Target, a recombinase from Actinomycetes (possibly a single domain): MININPKMLPRLDEIEVDLLARRARAEAEGWLGEIEGIDLTLIFLRQKRDQTRRLARVAPIHLGMPGMPTPGEA

Starting antibody Fv, with its heavy chain (HC) and light chain (LC) each numbered sequentially: VH: EVQLVESGGGLVQPGGSLRLSCVASGLTISSSAMSWVRQAPGKGLEWVSAIASSGGITYYSDSVKGRFTISRDSSMNTLYLQMDSLRVEDTAVYFCARMVEYQLGPGETFPRYIVYWGQGTLVTVSS VL: QSVVTQPPSVSAAPGQKVTISCSGGSFGFELMDVSWYQQLPGTAPKLLIYDDDERASGIPDRFSGSKSGTSATLDITGLQTGDEADYYCGTFDLLHRAGVFGGGTKLTVL

The two are predicted to dock like this:
């Protein structure tokens, strides 16, 4: 089971910015192997971020977790 | 159950070649992500190579690139490691390993973790 | 190249708990899942933990894993003499398309 932590979302965004900057450098230098590694890493990161966003919207059952839409919850 | 049995290890001189084999039972090599991992005597584990389940993508550590070739033979259910231009630092027990992969997209995978290990075969590179 | 660091040794008495750390220096380590392997003396490694905190089949719950940031941890509770082994953390670095192991930790049970 994957451990999903919504607090990782800002961190994942930071990593993406860094990867895109590295990719721009690798393109300018013609580092084809590095581009390939960065592109695979971006695919993985985006999937992980999407999964984290979806699980954050479903939130665990009533353990006092904020943000879970529960009927009649105060 | 799953068994991975390595063979082909032995004594070889620097600059020589060896081919390691890993015969599998309980899994199908031609559709499995596989890896080679080595361990020098008294040392830790070092990843060497991997082949994706599709067989279209291979990976190598920097220490072996251009000298080692991973391949597999579906008819013999066997994984190979061809080792050329051997060096003394290649001396190790070589383990065959079956991996689980991340699914990144259609036809795109990447190694995730090693689920099964063989018992290893010793390669000694010495003058 | 990615470097993954483990303490070279840890020890404790039977029945106690040990914690083995595994640290990576890159966001690649932070991003990818960590696995743990046990190597009993004279044997091949076997999988203990995958995906940071999932136990492999047949592994008792006194083995547990966790990961936070660039650090992963293997905890072994109720320590037994049969746990005396070398323990390796490992990951596959997608950025560099390579597997990486920690240097290993020798557990001594006294």
């Amino acid at each position: 089971m994957i451990n999903i932590n919504p607090k990782m979302l800002p961190r994942l965004d930071e990593i993406e910015v860094d990867l895109l900057a590295r990719r721009a450098r690798a393109e300018a230098e013609g580092w084809l192997g590095e581009i390939e590694g960065i592109d695979l890493t971006l695919i993985f990161l985006r999937q992980k971020r999407d999964q984290t966003r979806r699980l954050a919207r479903v939130a665990p059952i009533h353990l006092g977790m904020p943000g879970m839409p529960t009927p009649g919850e105060a | 159950e799953v068994q991975l049995v390595e063979s082909g290890g032995g004594l070889v001189q620097p600059g020589g070649s060896l081919r390691l084999s890993c015969v599998a039972s309980g899994l199908t090599i031609s559709s499995s992500a596989m890896s080679w991992v080595r361990q020098a005597p008294g040392k830790g584990l070092e990843w060497v190579s991997a082949i994706a389940s599709s067989g279209g993508i291979t990976y190598y550590s920097d220490s072996v690139k251009g000298r080692f070739t991973i391949s597999r033979d579906s008819s013999m259910n066997t994984l190979y490691l061809q080792m050329d231009s051997l060096r003394v630092e290649d001396t190790a027990v070589y383990f065959c390993a079956r991996m689980v992969e991340y699914q990144l997209g259609p036809g795109e995978t990447f190694p995730r973790y090693i689920v099964y290990w063989g018992q290893g075969t010793l390669v000694t590179v010495s003058s | 190249q990615s470097v993954v660091t483990q303490p070279p040794s840890v020890s404790a008495a039977p029945g106690q708990k040990v914690t083995i750390s595994c640290s990576g220096g890159s966001f690649g380590f932070e991003l990818m899942d960590v696995s743990w392997y046990q190597q009993l003396p004279g044997t091949a490694p076997k999988l203990l933990i995958y995906d940071d905190d999932e136990r492999a089949s047949g592994i008792p719950d006194r083995f547990s894993g966790s990961k936070s940031g660039t650090s992963a941890t293997l905890d072994i509770t109720g320590l037994q003499t049969g746990d005396e082994a070398d323990y390796y953390c490992g990951t596959f670095d997608l950025l560099h398309r390579a597997g990486v192991f920690g240097g290993g930790t020798k557990l001594t049970v006294l």

All structures and effects on binding described here came from prediction, not from laboratory measurement.

The first step combined LC L31W, L94H and R97S, and predicted binding deteriorated sharply from the starting design. LC L31 had rested against target F44 and L45, LC L94 had covered target L40, T41 and F44, and LC R97 had formed a salt bridge with target E36. The variant could not be placed reliably on the target, and no single mutation could be blamed.

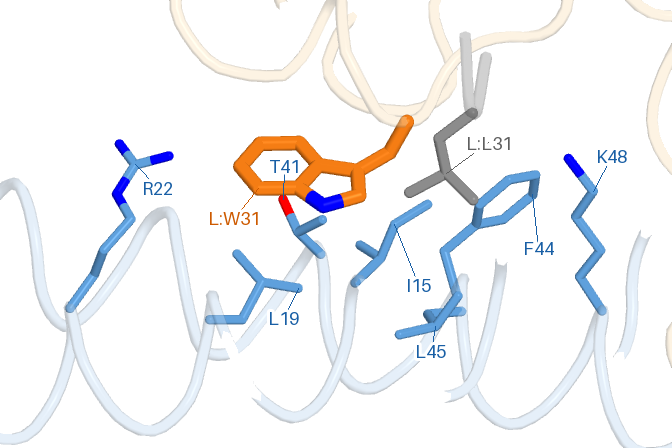
LC L31W near target F44, L45 and K48, with the old side chain in gray, the new one in orange and target residues in blue. The close-ups each come from a single predicted structure, whose polar contacts are dashed; the description keeps to bonds found in a majority of the models.

HC L104H with LC L95Y and R97S meant a large predicted loss in complex formation. The two leucines had touched target F44 and I38, respectively, while hydrogen bonding through the backbone to Q47 and T41. No dependable pose emerged. Both steps had removed LC R97, whose charge serine cannot replace, but neither tested that mutation alone.

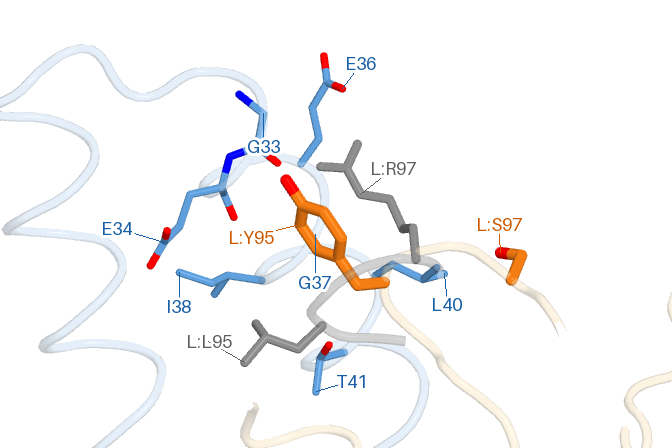
LC L95Y and R97S beside target G33, E36, I38 and T41.

HC L104Y, on its own, destabilized the modelled complex. The tyrosine kept target F44 and reached L40 and I43, but the backbone hydrogen bond to Q47 disappeared. The rigid ring may have gained its contacts at the expense of the way CDR-H3 sat.

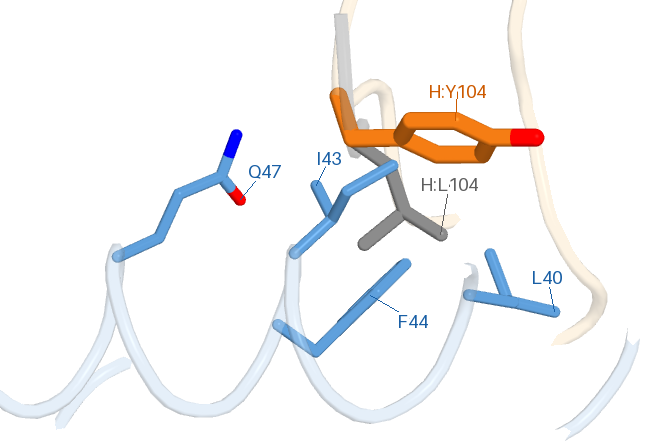
HC L104Y among target L40, I43, F44 and Q47.

Against the starting design, HC S31N, P111L and R112G likely lost on binding by a wide margin. Of the original residues, only HC R112 had even grazed the target, at I2, yet the variant had no trustworthy pose. Removing a proline and adding a glycine could have loosened CDR-H3.

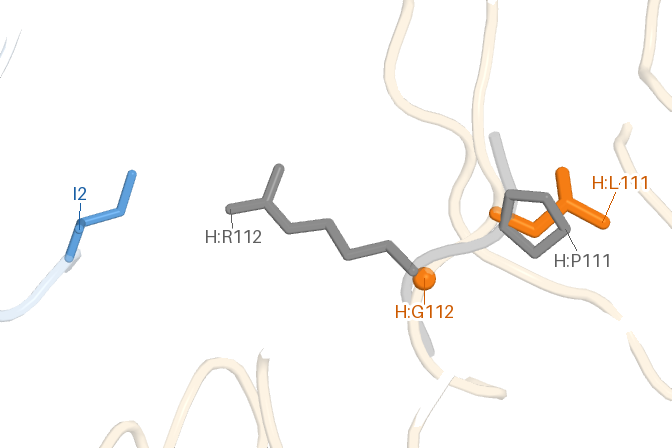
HC R112G and P111L near target I2, with the variant laid onto the earlier design's pose.

With HC S32N, HC F110V and LC L94P installed, the antibody was predicted to be a superior binder and became the best design so far. HC F110 had made no lasting contact, whereas the smaller valine reached target L40 and F44. LC P94 kept target L40 and T41 but gave up F44, LC L31 lost its backbone hydrogen bond to target K48, and HC position 32 stayed off the interface. The valine's new hydrophobic contacts offered a plausible, unproven explanation.

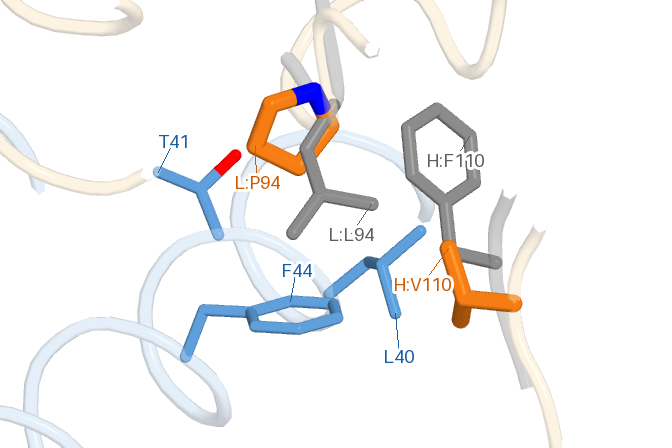
LC L94P and HC F110V beside target L40, T41 and F44.

Next, HC Q103E, HC E108L and LC S26T raised predicted binding, and all three were carried forward. HC position 103 lost a faint contact with target Q47, HC position 108 still only brushed target I43, and LC T26 made no stable contact. LC P94 now reached target F44. Leucine should suit an isoleucine neighbor better than glutamate does, but these small shifts did not clearly account for the gain.

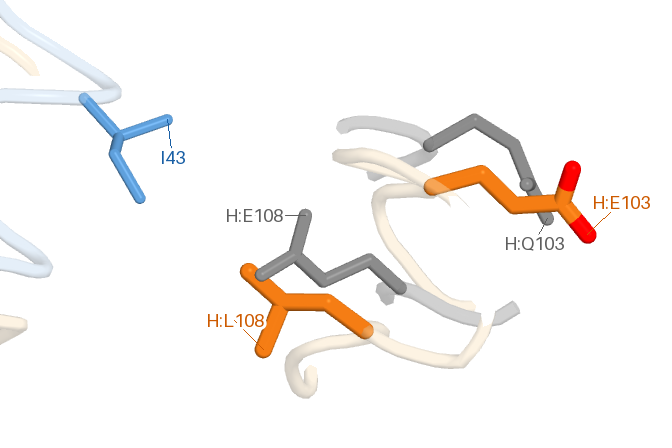
HC E108L and Q103E, shown with target I43.

HC Y102G, LC F92P and LC P94W followed; relative to the best design so far, computed binding fell steeply. The step stripped a ring from target F44, put proline into CDR-L3 near target L40, and introduced a bulky indole where LC P94 had met target L40, T41 and F44. Any of these might explain why no convincing pose was found.

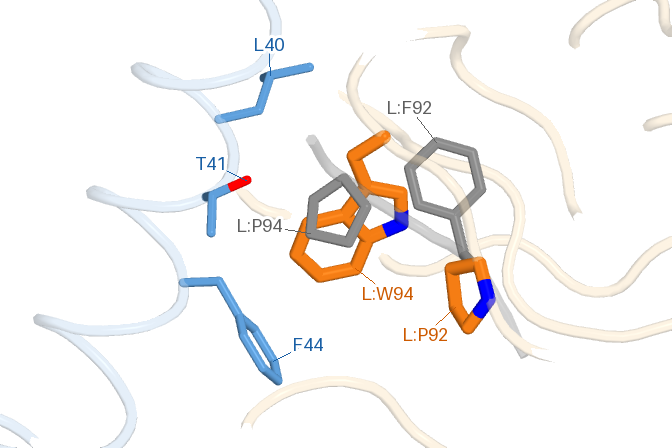
LC P94W and F92P near target L40, T41 and F44.

For HC Y102W with LC E30W and L31M, the predicted consequence was a loss. LC W30 spread across target I4, M8, R11, L12 and I15, but the salt bridge to R11 was gone. HC W102 kept target F44 and added M1, LC M31 kept target L45, and CDR-L2 gained hydrogen bonds to the target's N-terminus. The extra contacts may not have repaid the lost charge pair, although that change was not isolated.

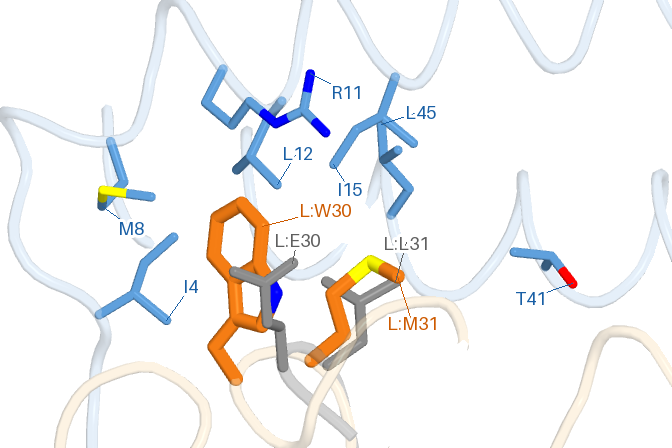
LC E30W and L31M near target M8, R11, I15 and L45, with the old binder laid onto the new pose.

HC R112L alone made the predicted complex less stable. Neither side chain held a contact with the target, and HC L104 even regained its backbone hydrogen bond to target Q47. The contacts did not explain the loss; the arginine may have supported the loop itself.

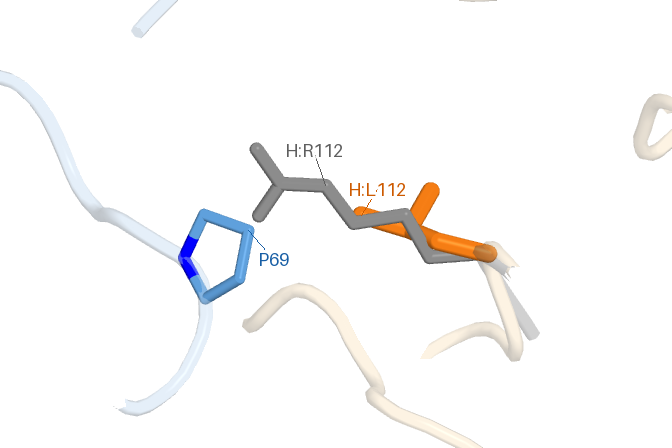
HC R112L and target P69, with the old binder laid onto the new pose.

The reversion LC P94L likely won on binding and gave the new best design so far. Leucine met the same target residues as proline, L40, T41 and F44, perhaps filling the space better or freeing the backbone. HC L104 hydrogen bonded to target Q47, HC L108 settled against target I43, and LC T26 hydrogen bonded to target R11. HC V110 and LC F27 let go of target F44 and I15, respectively. In hindsight, the earlier step that introduced the proline had probably gained through its HC mutations.

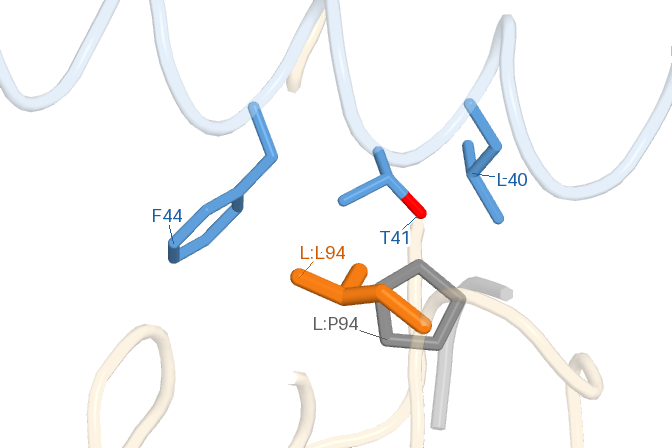
LC P94L against target L40, T41 and F44.

Carrying HC S30G, the antibody was expected to be a roughly equivalent binder, and the mutation was not kept. This CDR-H1 position had no sustained contact with the target in either form.

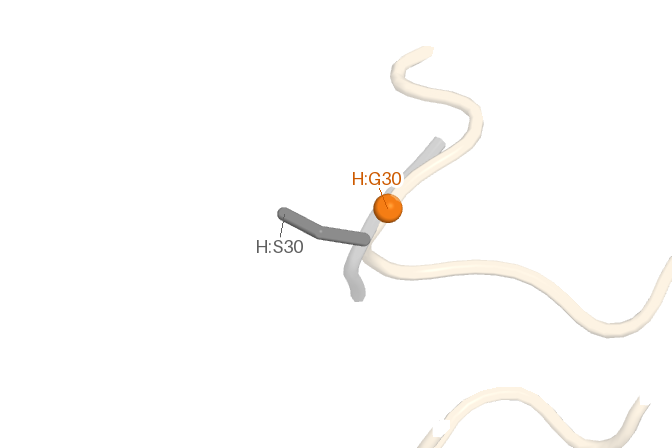
HC S30G, with no target residue close enough to be drawn.

HC T58I held predicted binding about steady and was set aside. Neither residue at this CDR-H2 position engaged the target, and a new contact between HC L104 and target Q47 brought no evident benefit.

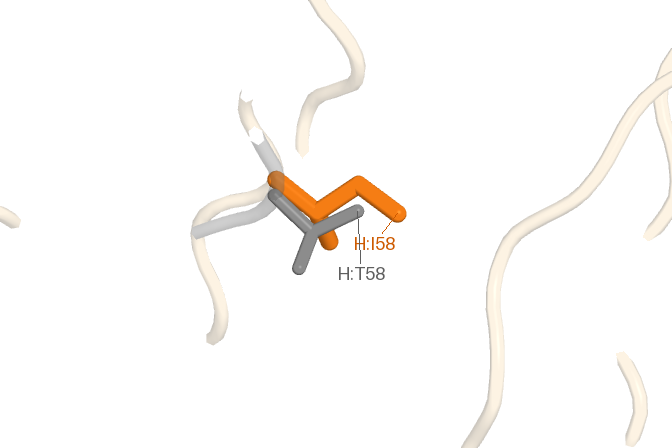
HC T58I, with no target residue within drawing range.

HC T58I was then joined by HC R112L and LC L94P; relative to the best design so far, modelled binding deteriorated greatly. The proline lacked leucine's contact with target F44, and HC L112 only skimmed target M1. LC T26 lost target R11 and I15, while LC F27 traded target T41 for I15. The single-mutation steps pointed to HC L112 and LC P94 as the probable causes.

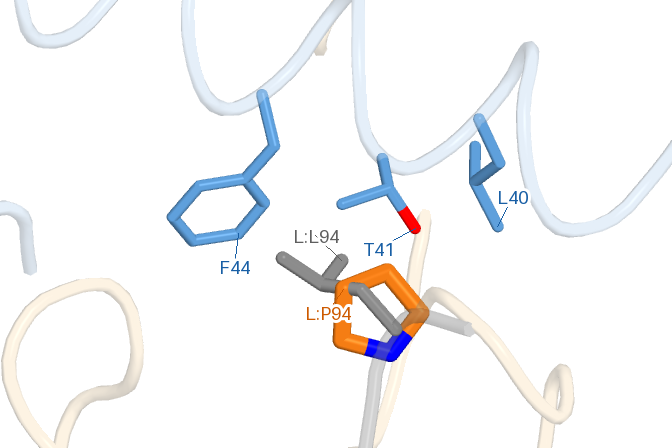
LC L94P beside target L40, T41 and F44.

LC L94F brought a large predicted loss in complex formation. Phenylalanine touched target L40, T41 and F44, just as leucine had, but LC M32 came away from F44 and LC L95 lost its backbone hydrogen bond to T41. The ring was probably too bulky for its neighbors to keep their places.

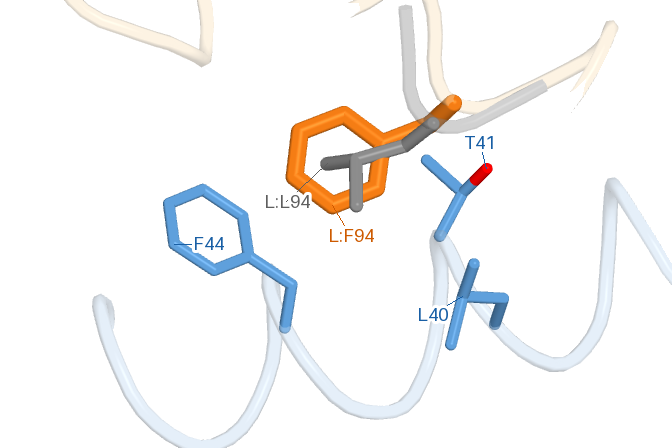
LC L94F against target L40, T41 and F44.

HC Y102H left the computed complex about as stable as before and was not adopted. Histidine kept the contact with target F44, suggesting that a smaller, more polar ring could serve here.

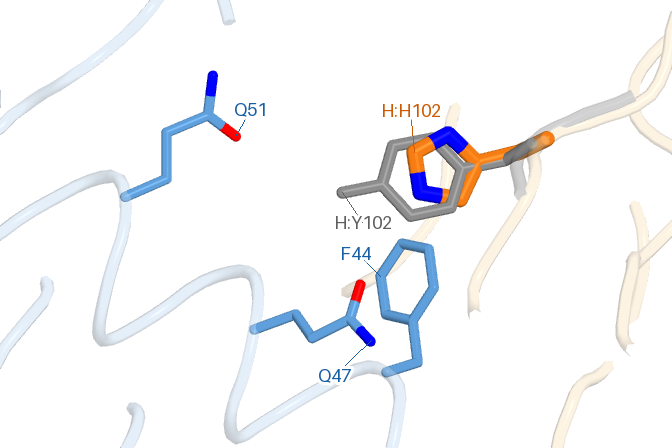
HC Y102H near target F44, Q47 and Q51.

Against the best design so far, HC L104M likely tied on binding, so leucine stayed. Methionine preserved the contacts with target I43 and F44 and the backbone hydrogen bond to Q47, and also lay against L40 and Q47. Its flexibility may have let it fit where tyrosine had not, though the added reach earned nothing.

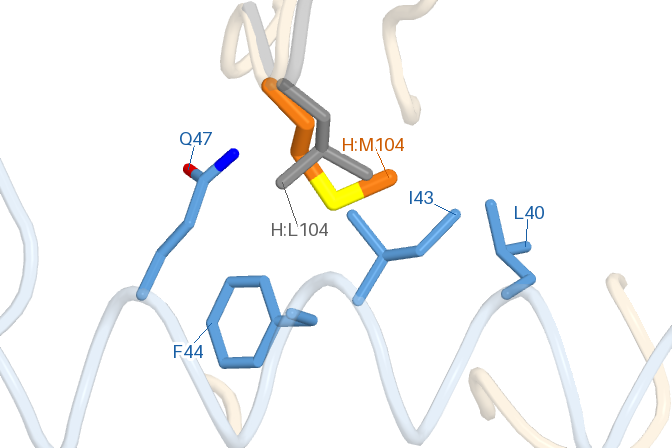
HC L104M among target L40, I43, F44 and Q47.

With HC I29V, HC R112L and LC L94P installed, the antibody was predicted to be a far inferior binder. Neither HC position contacted the target before or after, but the pose shifted. LC P94 and HC Y102 both lost target F44, HC L108 left target I43, and LC T26 lost its hydrogen bond to target R11, while LC F27 regained target I15. HC L112 and LC P94 were again the likely causes, leaving the effect of HC I29V unknown.

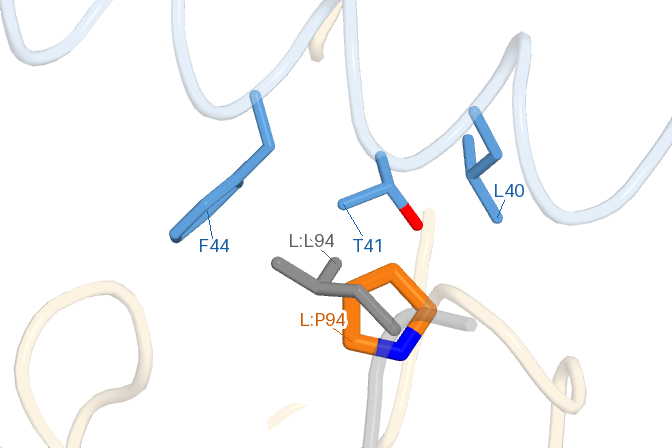
LC L94P, shown with target L40, T41 and F44.

The best design overall came from the LC P94L step. It carried HC S32N, Q103E, E108L and F110V plus LC S26T, had a confidently modelled interface, and was predicted to bind far better than the start.

Final sequence: VH: EVQLVESGGGLVQPGGSLRLSCVASGLTISSNAMSWVRQAPGKGLEWVSAIASSGGITYYSDSVKGRFTISRDSSMNTLYLQMDSLRVEDTAVYFCARMVEYELGPGLTVPRYIVYWGQGTLVTVSS VL: QSVVTQPPSVSAAPGQKVTISCSGGTFGFELMDVSWYQQLPGTAPKLLIYDDDERASGIPDRFSGSKSGTSATLDITGLQTGDEADYYCGTFDLLHRAGVFGGGTKLTVL

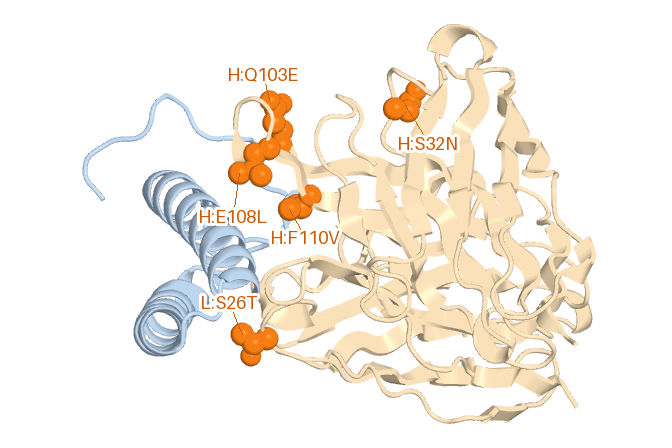
The whole final complex, with the target in pale blue, the binder in pale orange and side chains that differ from the start as orange spheres.

The predictions favored covering the target's helical patch of L40, T41, I43 and F44 with moderately sized hydrophobic side chains. LC position 94 was the clearest case, preferring leucine to both proline and phenylalanine. HC position 104 accepted leucine or methionine, and HC position 102 tyrosine or histidine. HC L108 and V110 and LC M32 completed the patch, although none was tested alone.

Around it, the favored design kept LC F27 against target L19 and R22, LC L31 against I15, and LC L95 against I38. It paired LC E30 with target R11 and LC R97 with target E36, and made backbone hydrogen bonds from LC L95, HC L104 and LC L31 to target T41, Q47 and K48, respectively. Every step that removed either salt bridge scored worse, though always alongside other mutations. The predictions argued against large aromatics at LC 94 or HC 104, against replacing HC R112 despite its lack of lasting contact, and against treating extra contacts as proof of a better fit.